# Designing a minibinder for a DUF3969 family protein

A tryptophan sits amid the largely helical binding site of our target, a DUF3969 family protein from Marininema halotolerans. The structures and binding effects here are model predictions, and experiments might show otherwise.

Target sequence: MKIEVNKKVEMEQLSLVICIGLLQAFKEGALTLEEIEQYFFSPYTAKKLEQIGLDKKITDIVWMGCELEDIASLIPGELNNEISSLINVSLKEIDKIKNKQLPDKLLR

Starting binder, 79 residues: SSPEEEKDIERSHLKFRIRYWEETVERLRRLKARYEAMVANGEADDLAETKRKVKSNAEGIPRVKAKIAEHRAELAAVN

Folding the sequences together gives this model.
């Protein structure tokens, strides 16, 4: 399966939707922290999105998601708050994106 | 990925980690003070949970500071 996104605004929207979905699935126990890291929350992903030129607020969400394992280890009482915060920030960034056109189909 | 790309990713990650965890120390200090005030003023909705948060933040701060120092040493070693 191949997914293709060619417009920057759609790349930003999709990146945020992926963050929300993975964080919610982790929160509900449907995915492990290792699985969400493999999918999207990695330094490699963060750098690739920066190289494309996505908004810093969005790439910082990916960078912050990379730190969840250390939050769980060092300050476990803050883990649920950090997950909820990242979901809420991601939703806020989606709301700021004013795309007046329907996105292109993702699957190719 | 090339070895040079991998070093660039590692350097970027360490710079982000240092900034993020330094900001987190300050946030933990503020949260601890807030939770302590809530306990002292009788304003905690769940007293036991609020006291657990005080303890978690207090114990977390030195652990996070040690991790920051480790990341700074790692960043200095990347060439």
């Amino acid at each position: 399966m191949k997914i293709e996104v060619n417009k920057k605004v759609e790349m930003e929207q999709l990146s945020l939707v992926i963050c929300i979905g993975l964080l919610q699935a982790f929160k509900e126990g449907a995915l492990t922290l290792e699985e969400i890291e493999q999918y999207f929350f990695s330094p490699y992903t963060a750098k690739k999105l920066e190289q494309i030129g996505l908004d810093k607020k969005i790439t910082d969400i990916v960078w912050m998601g990379c730190e969840l394992e250390d939050i769980a280890s060092l300050i476990p009482g803050e883990l649920n708050n950090e997950i909820s915060s990242l979901i809420n920030v991601s939703l806020k960034e989606i709301d700021k994106i004013k795309n007046k056109q329907l996105p292109d189909k993702l699957l190719r | 990925s090339s070895p040079e790309e991998e070093k660039d990713i590692e350097r970027s990650h360490l710079k982000f980690r240092i900034r993020y965890w330094e900001e987190t120390v300050e946030r933990l200090r503020r949260l601890k003070a807030r939770y302590e005030a809530m306990v002292a003023n009788g304003e905690a909705d769940d007293l036991a949970e609020t006291k657990r948060k005080v303890k978690s933040n207090a114990e977390g701060i030195p652990r996070v500071k040690a991790k920051i120092a480790e990341h700074r040493a790692e960043l200095a070693a990347v060439n």

Each candidate mutates the reference, meaning the best binder so far. Mutated residues are always the binder's, and their contact partners are the target's.

## The first helix around target Trp63

Problem: Ser1 has no stable partner, Glu5 pairs with Lys48, Phe16 rests on Trp63 and Met64, and Arg19 pairs with Asp60 near Lys56. What do p.Ser1Val, p.Glu5Gln, p.Phe16Glu and p.Arg19Ser do together?

Solution: They are predicted to be strongly deleterious. No reliable pose emerges, plausibly because two salt bridges and a hydrophobic contact go at once.

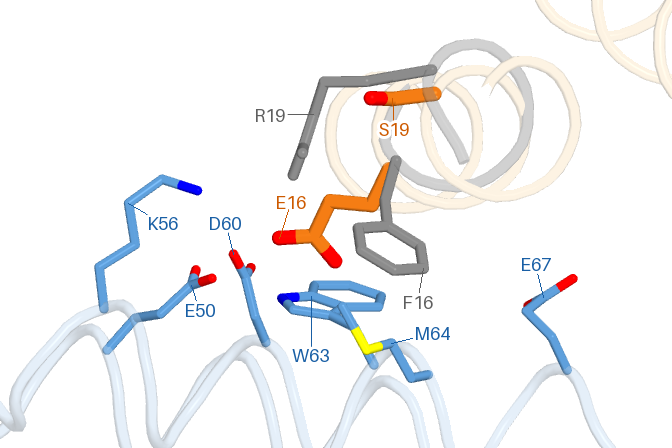
Mutations p.Phe16Glu and p.Arg19Ser, overlaid on the reference pose near target Asp60, Trp63 and Met64, with old side chains gray, new ones orange and target residues blue. These views use one predicted model apiece and draw its polar contacts as dashes; the text follows the consensus of the predictions, so the two can differ.

Problem: How does p.Phe16Tyr, adding a hydroxyl to the ring on Trp63 and Met64, fare?

Solution: It is computed to be unfavorable. The ring also reaches Glu67, but binder Arg19 loses its bridge to Asp60, suggesting that the hydroxyl disturbs the fit.

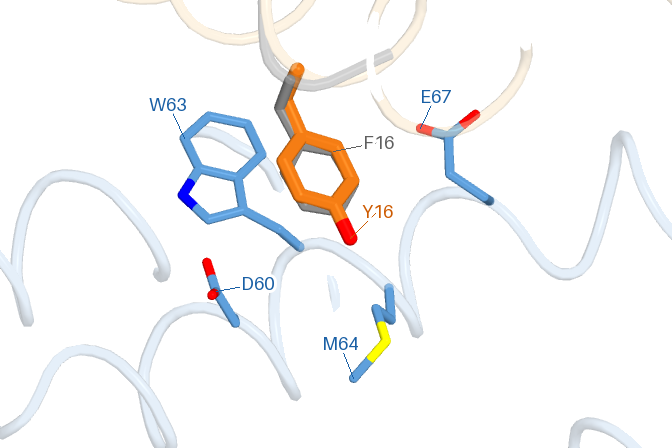
Mutation p.Phe16Tyr near target Trp63, Met64 and Glu67.

Problem: Ser12 lies against Trp63 and hydrogen-bonds to Lys47. What if p.Ser12Ala accompanies p.Phe16Gln?

Solution: Much weaker binding is predicted. Ala12 loses contact, and Gln16 trades hydrophobic packing for a hydrogen bond to Asp60. Either could be responsible.

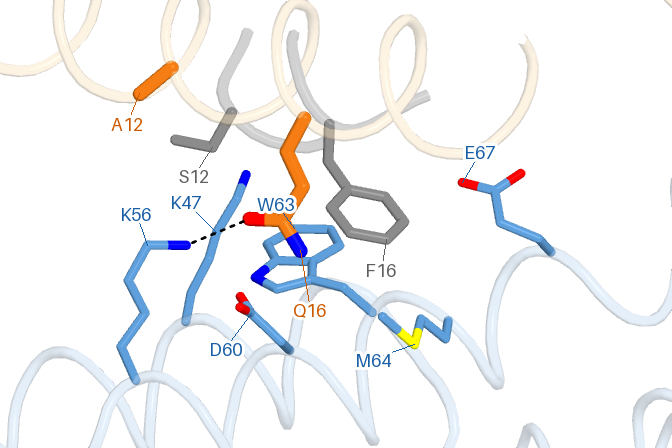
Mutations p.Ser12Ala and p.Phe16Gln near target Lys47, Asp60 and Trp63.

## Along the length of the first helix

Problem: Tyr35 only grazes Glu78. What follows from p.Tyr35Ala?

Solution: This candidate is predicted to bind more tightly and becomes the reference. Ala35 has no stable partner, but binder Tyr20 gains Ile71 and Leu28 gains Glu78, so removing bulk may let the helix settle.

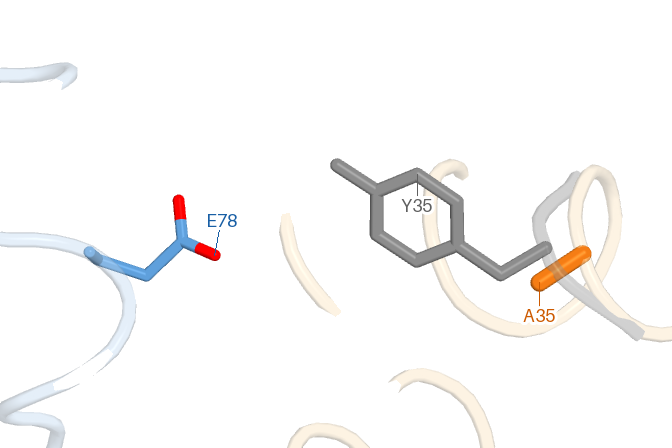
Mutation p.Tyr35Ala near target Glu78.

Problem: What does p.Ser12Asn do beside Lys47 and Trp63?

Solution: It is predicted to be neutral and is not kept. Asn12 disengages and the neighboring grip on Lys47 loosens, perhaps offset by new contacts with Asp60 and Glu82.

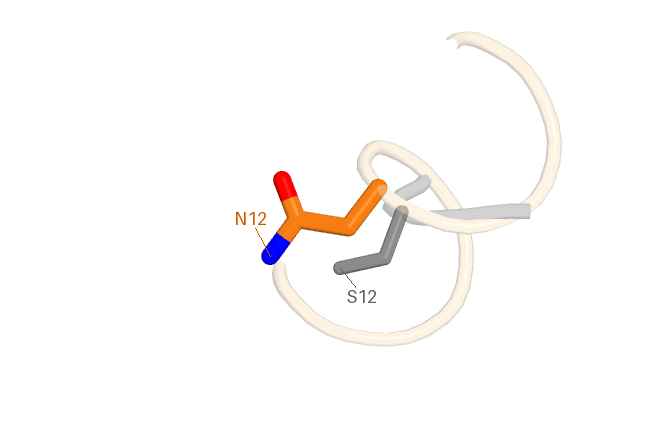
Mutation p.Ser12Asn, with the old binder overlaid on the new pose.

Problem: Tyr20 covers Met64, Glu67 and Ile71 and hydrogen-bonds to Glu82, while second-helix Arg63 bonds to the Leu74 backbone. How do p.Tyr20Arg and p.Arg63Glu fare?

Solution: The pair is computed to be highly unfavorable. The pose shifts, Arg20 bridges to Glu82 but leaves Glu67 and Ile71, and Glu63 loses the backbone bond. The new salt bridge apparently cannot compensate.

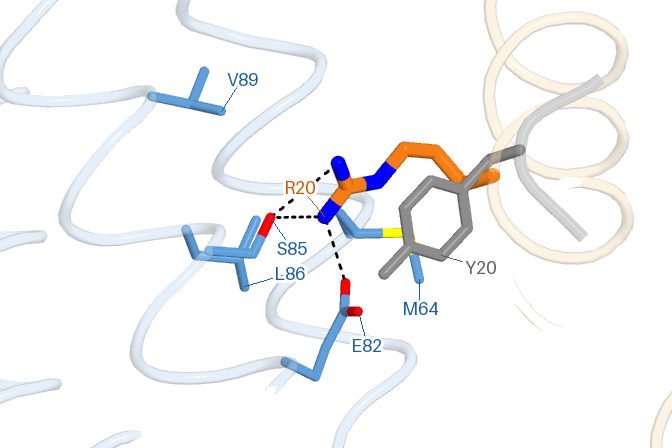
Mutation p.Tyr20Arg near target Met64, Glu82 and Ser85, with the old binder overlaid on the new pose.

Problem: Ser12 bonds to Lys47, and Arg27 pairs with Glu78. What about p.Ser12Asp with p.Arg27Lys?

Solution: Binding is predicted to weaken. Lys27 keeps its bridge and Asp12 forms one with Lys47, but Asp12 also approaches Glu50, which may repel it.

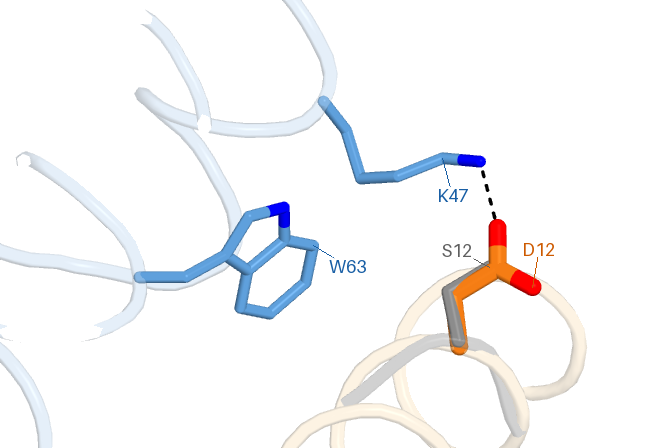
Mutation p.Ser12Asp near target Lys47 and Trp63.

Problem: What happens when p.Phe16Ile puts a branched hydrophobic side chain against Trp63 and Met64?

Solution: The mutation is predicted to be severely deleterious. No dependable pose is found, suggesting that the flat ring matters beyond hydrophobicity.

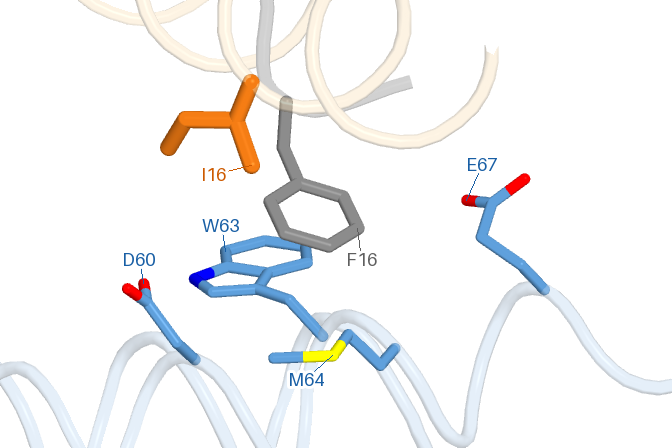
Mutation p.Phe16Ile near target Trp63 and Met64.

Problem: His13 touches Pro43 and Trp63 and hydrogen-bonds to Glu67, while Tyr20 spans Met64 to Glu82. What do p.His13Arg and p.Tyr20Gln do?

Solution: This candidate is predicted to bind far more weakly. Arg13 retains its packing without the bond, and Gln20 merely brushes Met64. Both losses may contribute.

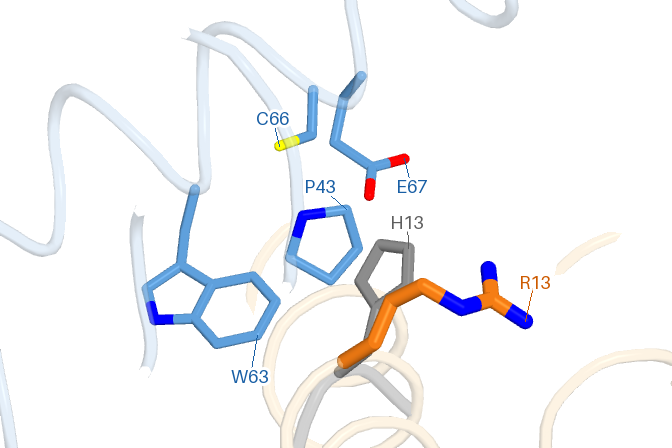
Mutation p.His13Arg near target Pro43, Trp63 and Glu67.

## From target Glu67 to Glu78

Problem: Trp21 hydrogen-bonds to Glu67 and lies against Asp70, Ile71 and Ile75, whereas Glu23 has no stable partner. How do p.Trp21Tyr and p.Glu23Ala fare?

Solution: They are predicted to be beneficial, and both carry forward. Tyr21 engages only Glu67, keeping the bond, and Ala23 stays unengaged. The contacts do not explain the gain, though alanine generally favors helices.

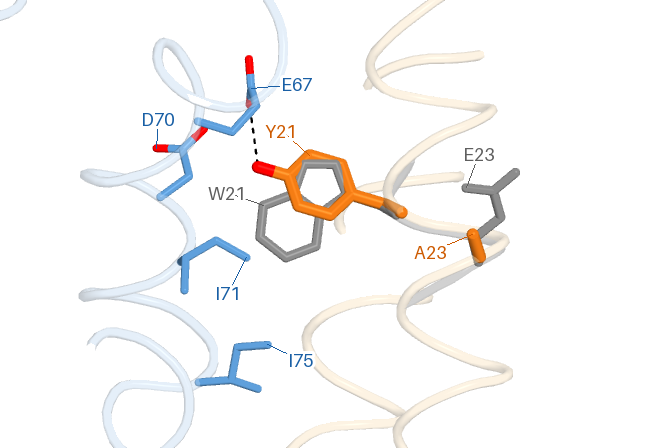
Mutations p.Trp21Tyr and p.Glu23Ala near target Glu67, Asp70, Ile71 and Ile75.

Problem: Asp8 pairs with Lys47, His13 bonds to Glu67, Arg17 bridges Glu67 and Asp70, and Lys67 touches Leu74. What comes of p.Asp8Glu, p.His13Asn, p.Arg17Gln and p.Lys67Arg?

Solution: The set is computed to be unfavorable. Gln17 hydrogen-bonds to Glu67 and Arg67 pairs with Asp70, but these may not repay the polar contacts lost at binder positions 8, 13 and 17.

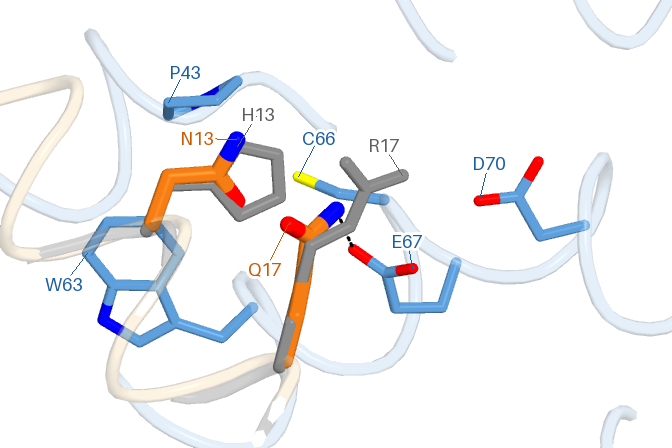
Mutations p.His13Asn and p.Arg17Gln near target Trp63, Glu67 and Asp70.

Problem: Leu28 nestles against Ile75 and Glu78. What is the effect of p.Leu28Phe?

Solution: Binding is predicted to be much weaker. Phe28 keeps both partners, but binder Tyr21 loses its packing against Glu67. The larger ring may wedge the helix away.

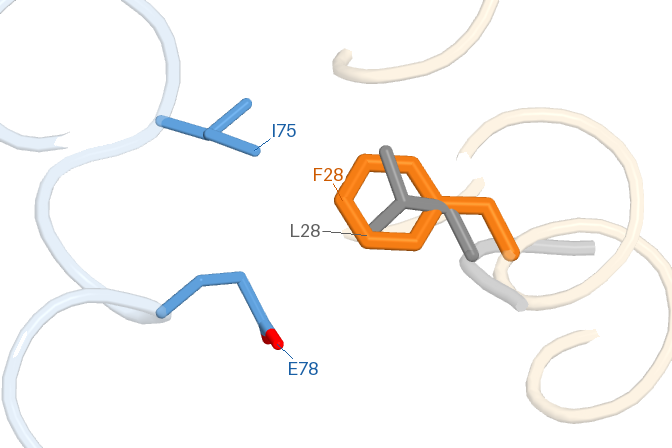
Mutation p.Leu28Phe near target Ile75 and Glu78.

Problem: How does p.Arg27Lys fare alone, opposite Glu78?

Solution: It is predicted to be neutral, so the reference stands. The salt bridge survives, making Asp12 the likelier cause of the earlier pair's decline.

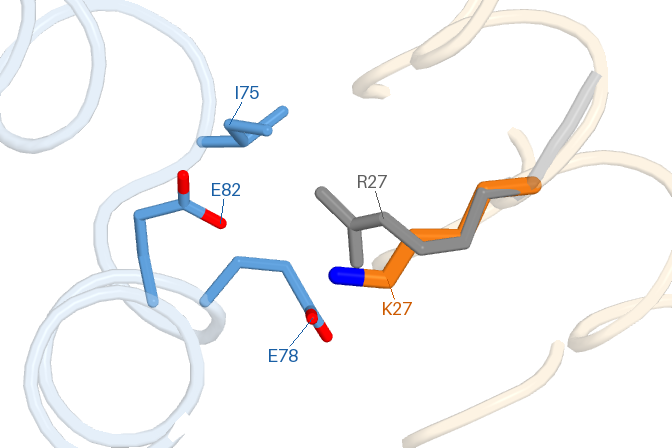
Mutation p.Arg27Lys near target Glu78 and Glu82.

## Both helices across the site

Problem: Lys15 and His71 lack stable partners, Arg17 bridges Glu67 and Asp70, and Arg63 bonds to Leu74. What do p.Lys15Glu, p.Arg17Gln, p.Arg63Leu and p.His71Val do?

Solution: Tighter binding is predicted, and all four join the reference. Gln17 hydrogen-bonds to Glu67, Leu63 skims Leu74, and the other two remain unengaged. Binder Lys67 takes over Asp70 and Val64 reaches Ile75, perhaps seating the second helix better. No single mutation can be credited.

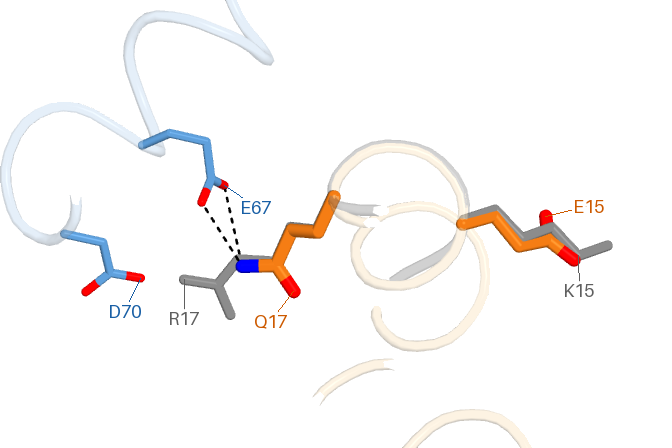
Mutations p.Arg17Gln and p.Lys15Glu near target Glu67 and Asp70.

Problem: Ile9 contacts Pro43, Tyr44 and Lys47, Phe16 covers Trp63 and Met64, Leu31 grazes Glu78, and Gly60 grazes Ile75. What about p.Ile9Tyr, p.Phe16Lys, p.Leu31Tyr and p.Gly60Met?

Solution: They are computed to be very unfavorable. No credible pose results, and losing the Phe16 ring is one plausible cause.

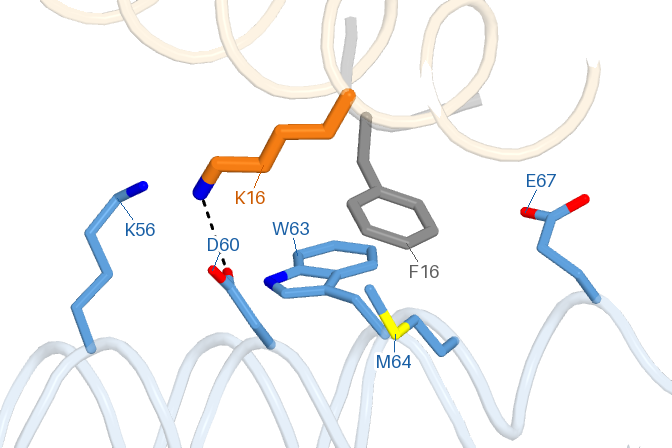
Mutation p.Phe16Lys near target Asp60, Trp63 and Met64.

Problem: With the same starting contacts, and Tyr21 bonded to Glu67, how do p.Ile9Met, p.Phe16Thr, p.Tyr21Phe and p.Leu31Phe fare?

Solution: The combination is predicted to be strongly deleterious. Phe21 trades its bond for wider packing, and Phe31 reaches Asn81. Met9 and Thr16 abandon their hydrophobic partners, which probably costs more than Thr16's new bond to Lys56 returns.

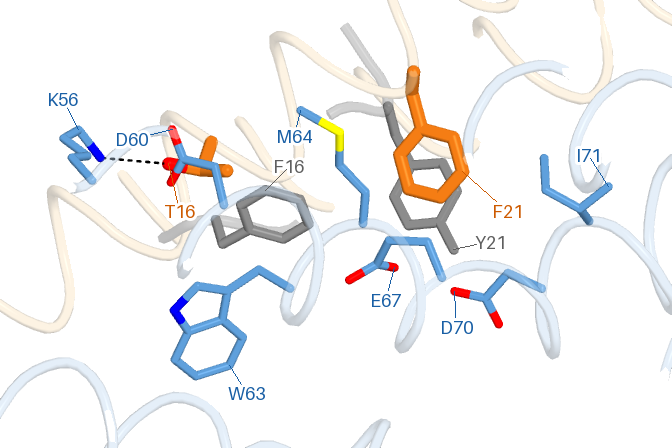
Mutations p.Phe16Thr and p.Tyr21Phe near target Lys56, Asp60, Trp63 and Glu67.

Problem: Thr24 lightly touches Ile75, and Arg27 pairs with Glu78. What do p.Thr24Ile and p.Arg27Lys change?

Solution: They are predicted to be neutral and are not adopted. Both contacts persist, so isoleucine apparently finds little extra to grip.

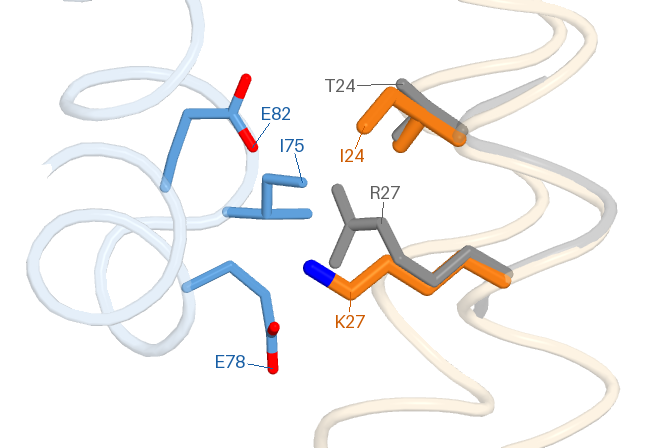
Mutations p.Thr24Ile and p.Arg27Lys near target Ile75 and Glu78.

Problem: Gln17 and Tyr21 bond to Glu67, while Leu31 and Gly60 skim Glu78 and Ile75. What follows from p.Gln17Arg, p.Tyr21Arg, p.Leu31Arg and p.Gly60Trp?

Solution: Far weaker binding is predicted. All three arginines form salt bridges and Trp60 meets Ile75 and Gly77, yet binder Leu28 loses both partners. Added bulk may displace it.

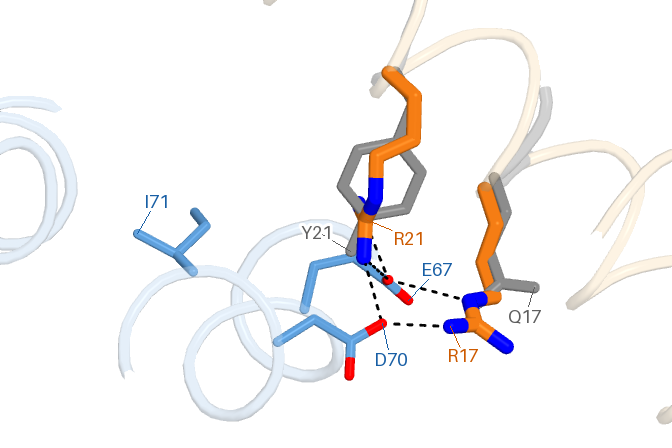
Mutations p.Gln17Arg and p.Tyr21Arg near target Glu67, Asp70 and Ile71.

## What the target wants

The best design carries p.Lys15Glu, p.Arg17Gln, p.Trp21Tyr, p.Glu23Ala, p.Tyr35Ala, p.Arg63Leu and p.His71Val. It is predicted to bind much more tightly than the start, with a confidently modelled interface.

Its sequence: SSPEEEKDIERSHLEFQIRYYEATVERLRRLKARAEAMVANGEADDLAETKRKVKSNAEGIPLVKAKIAEVRAELAAVN

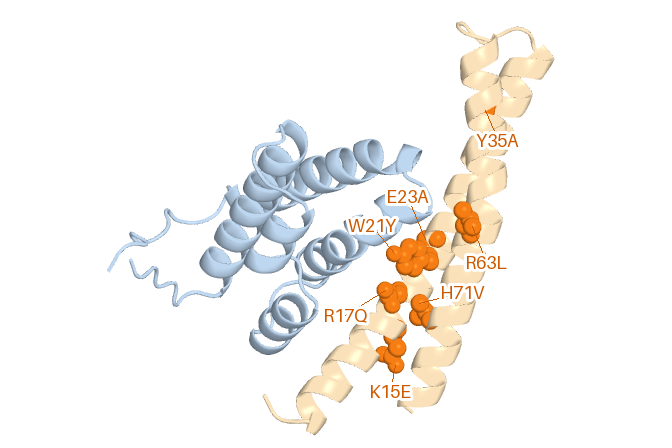
The final complex, with the target pale blue, the binder pale orange and the mutated side chains as orange spheres.

The predictions favor phenylalanine at binder position 16, against target Trp63 and Met64, since every candidate replacing it fares worse. They favor leucine over phenylalanine at 28, against target Ile75, and alanine over tyrosine at 35. Binder Ile9, His13 and Tyr20 also look worth keeping, though they are mutated only in combinations.

In the best design, binder His13, Gln17 and Tyr21 hydrogen-bond to target Glu67. Complementary charges line the edges: binder Glu5 and Asp8 meet target Lys48 and Lys47, while binder Arg19, Lys67 and Arg27 meet target Asp60, Asp70 and Glu78. Lysine serves about equally at 27.

The predictions discourage an acid at binder position 12, crowding near target Ile75, and sacrificing well-fitted packing for extra salt bridges.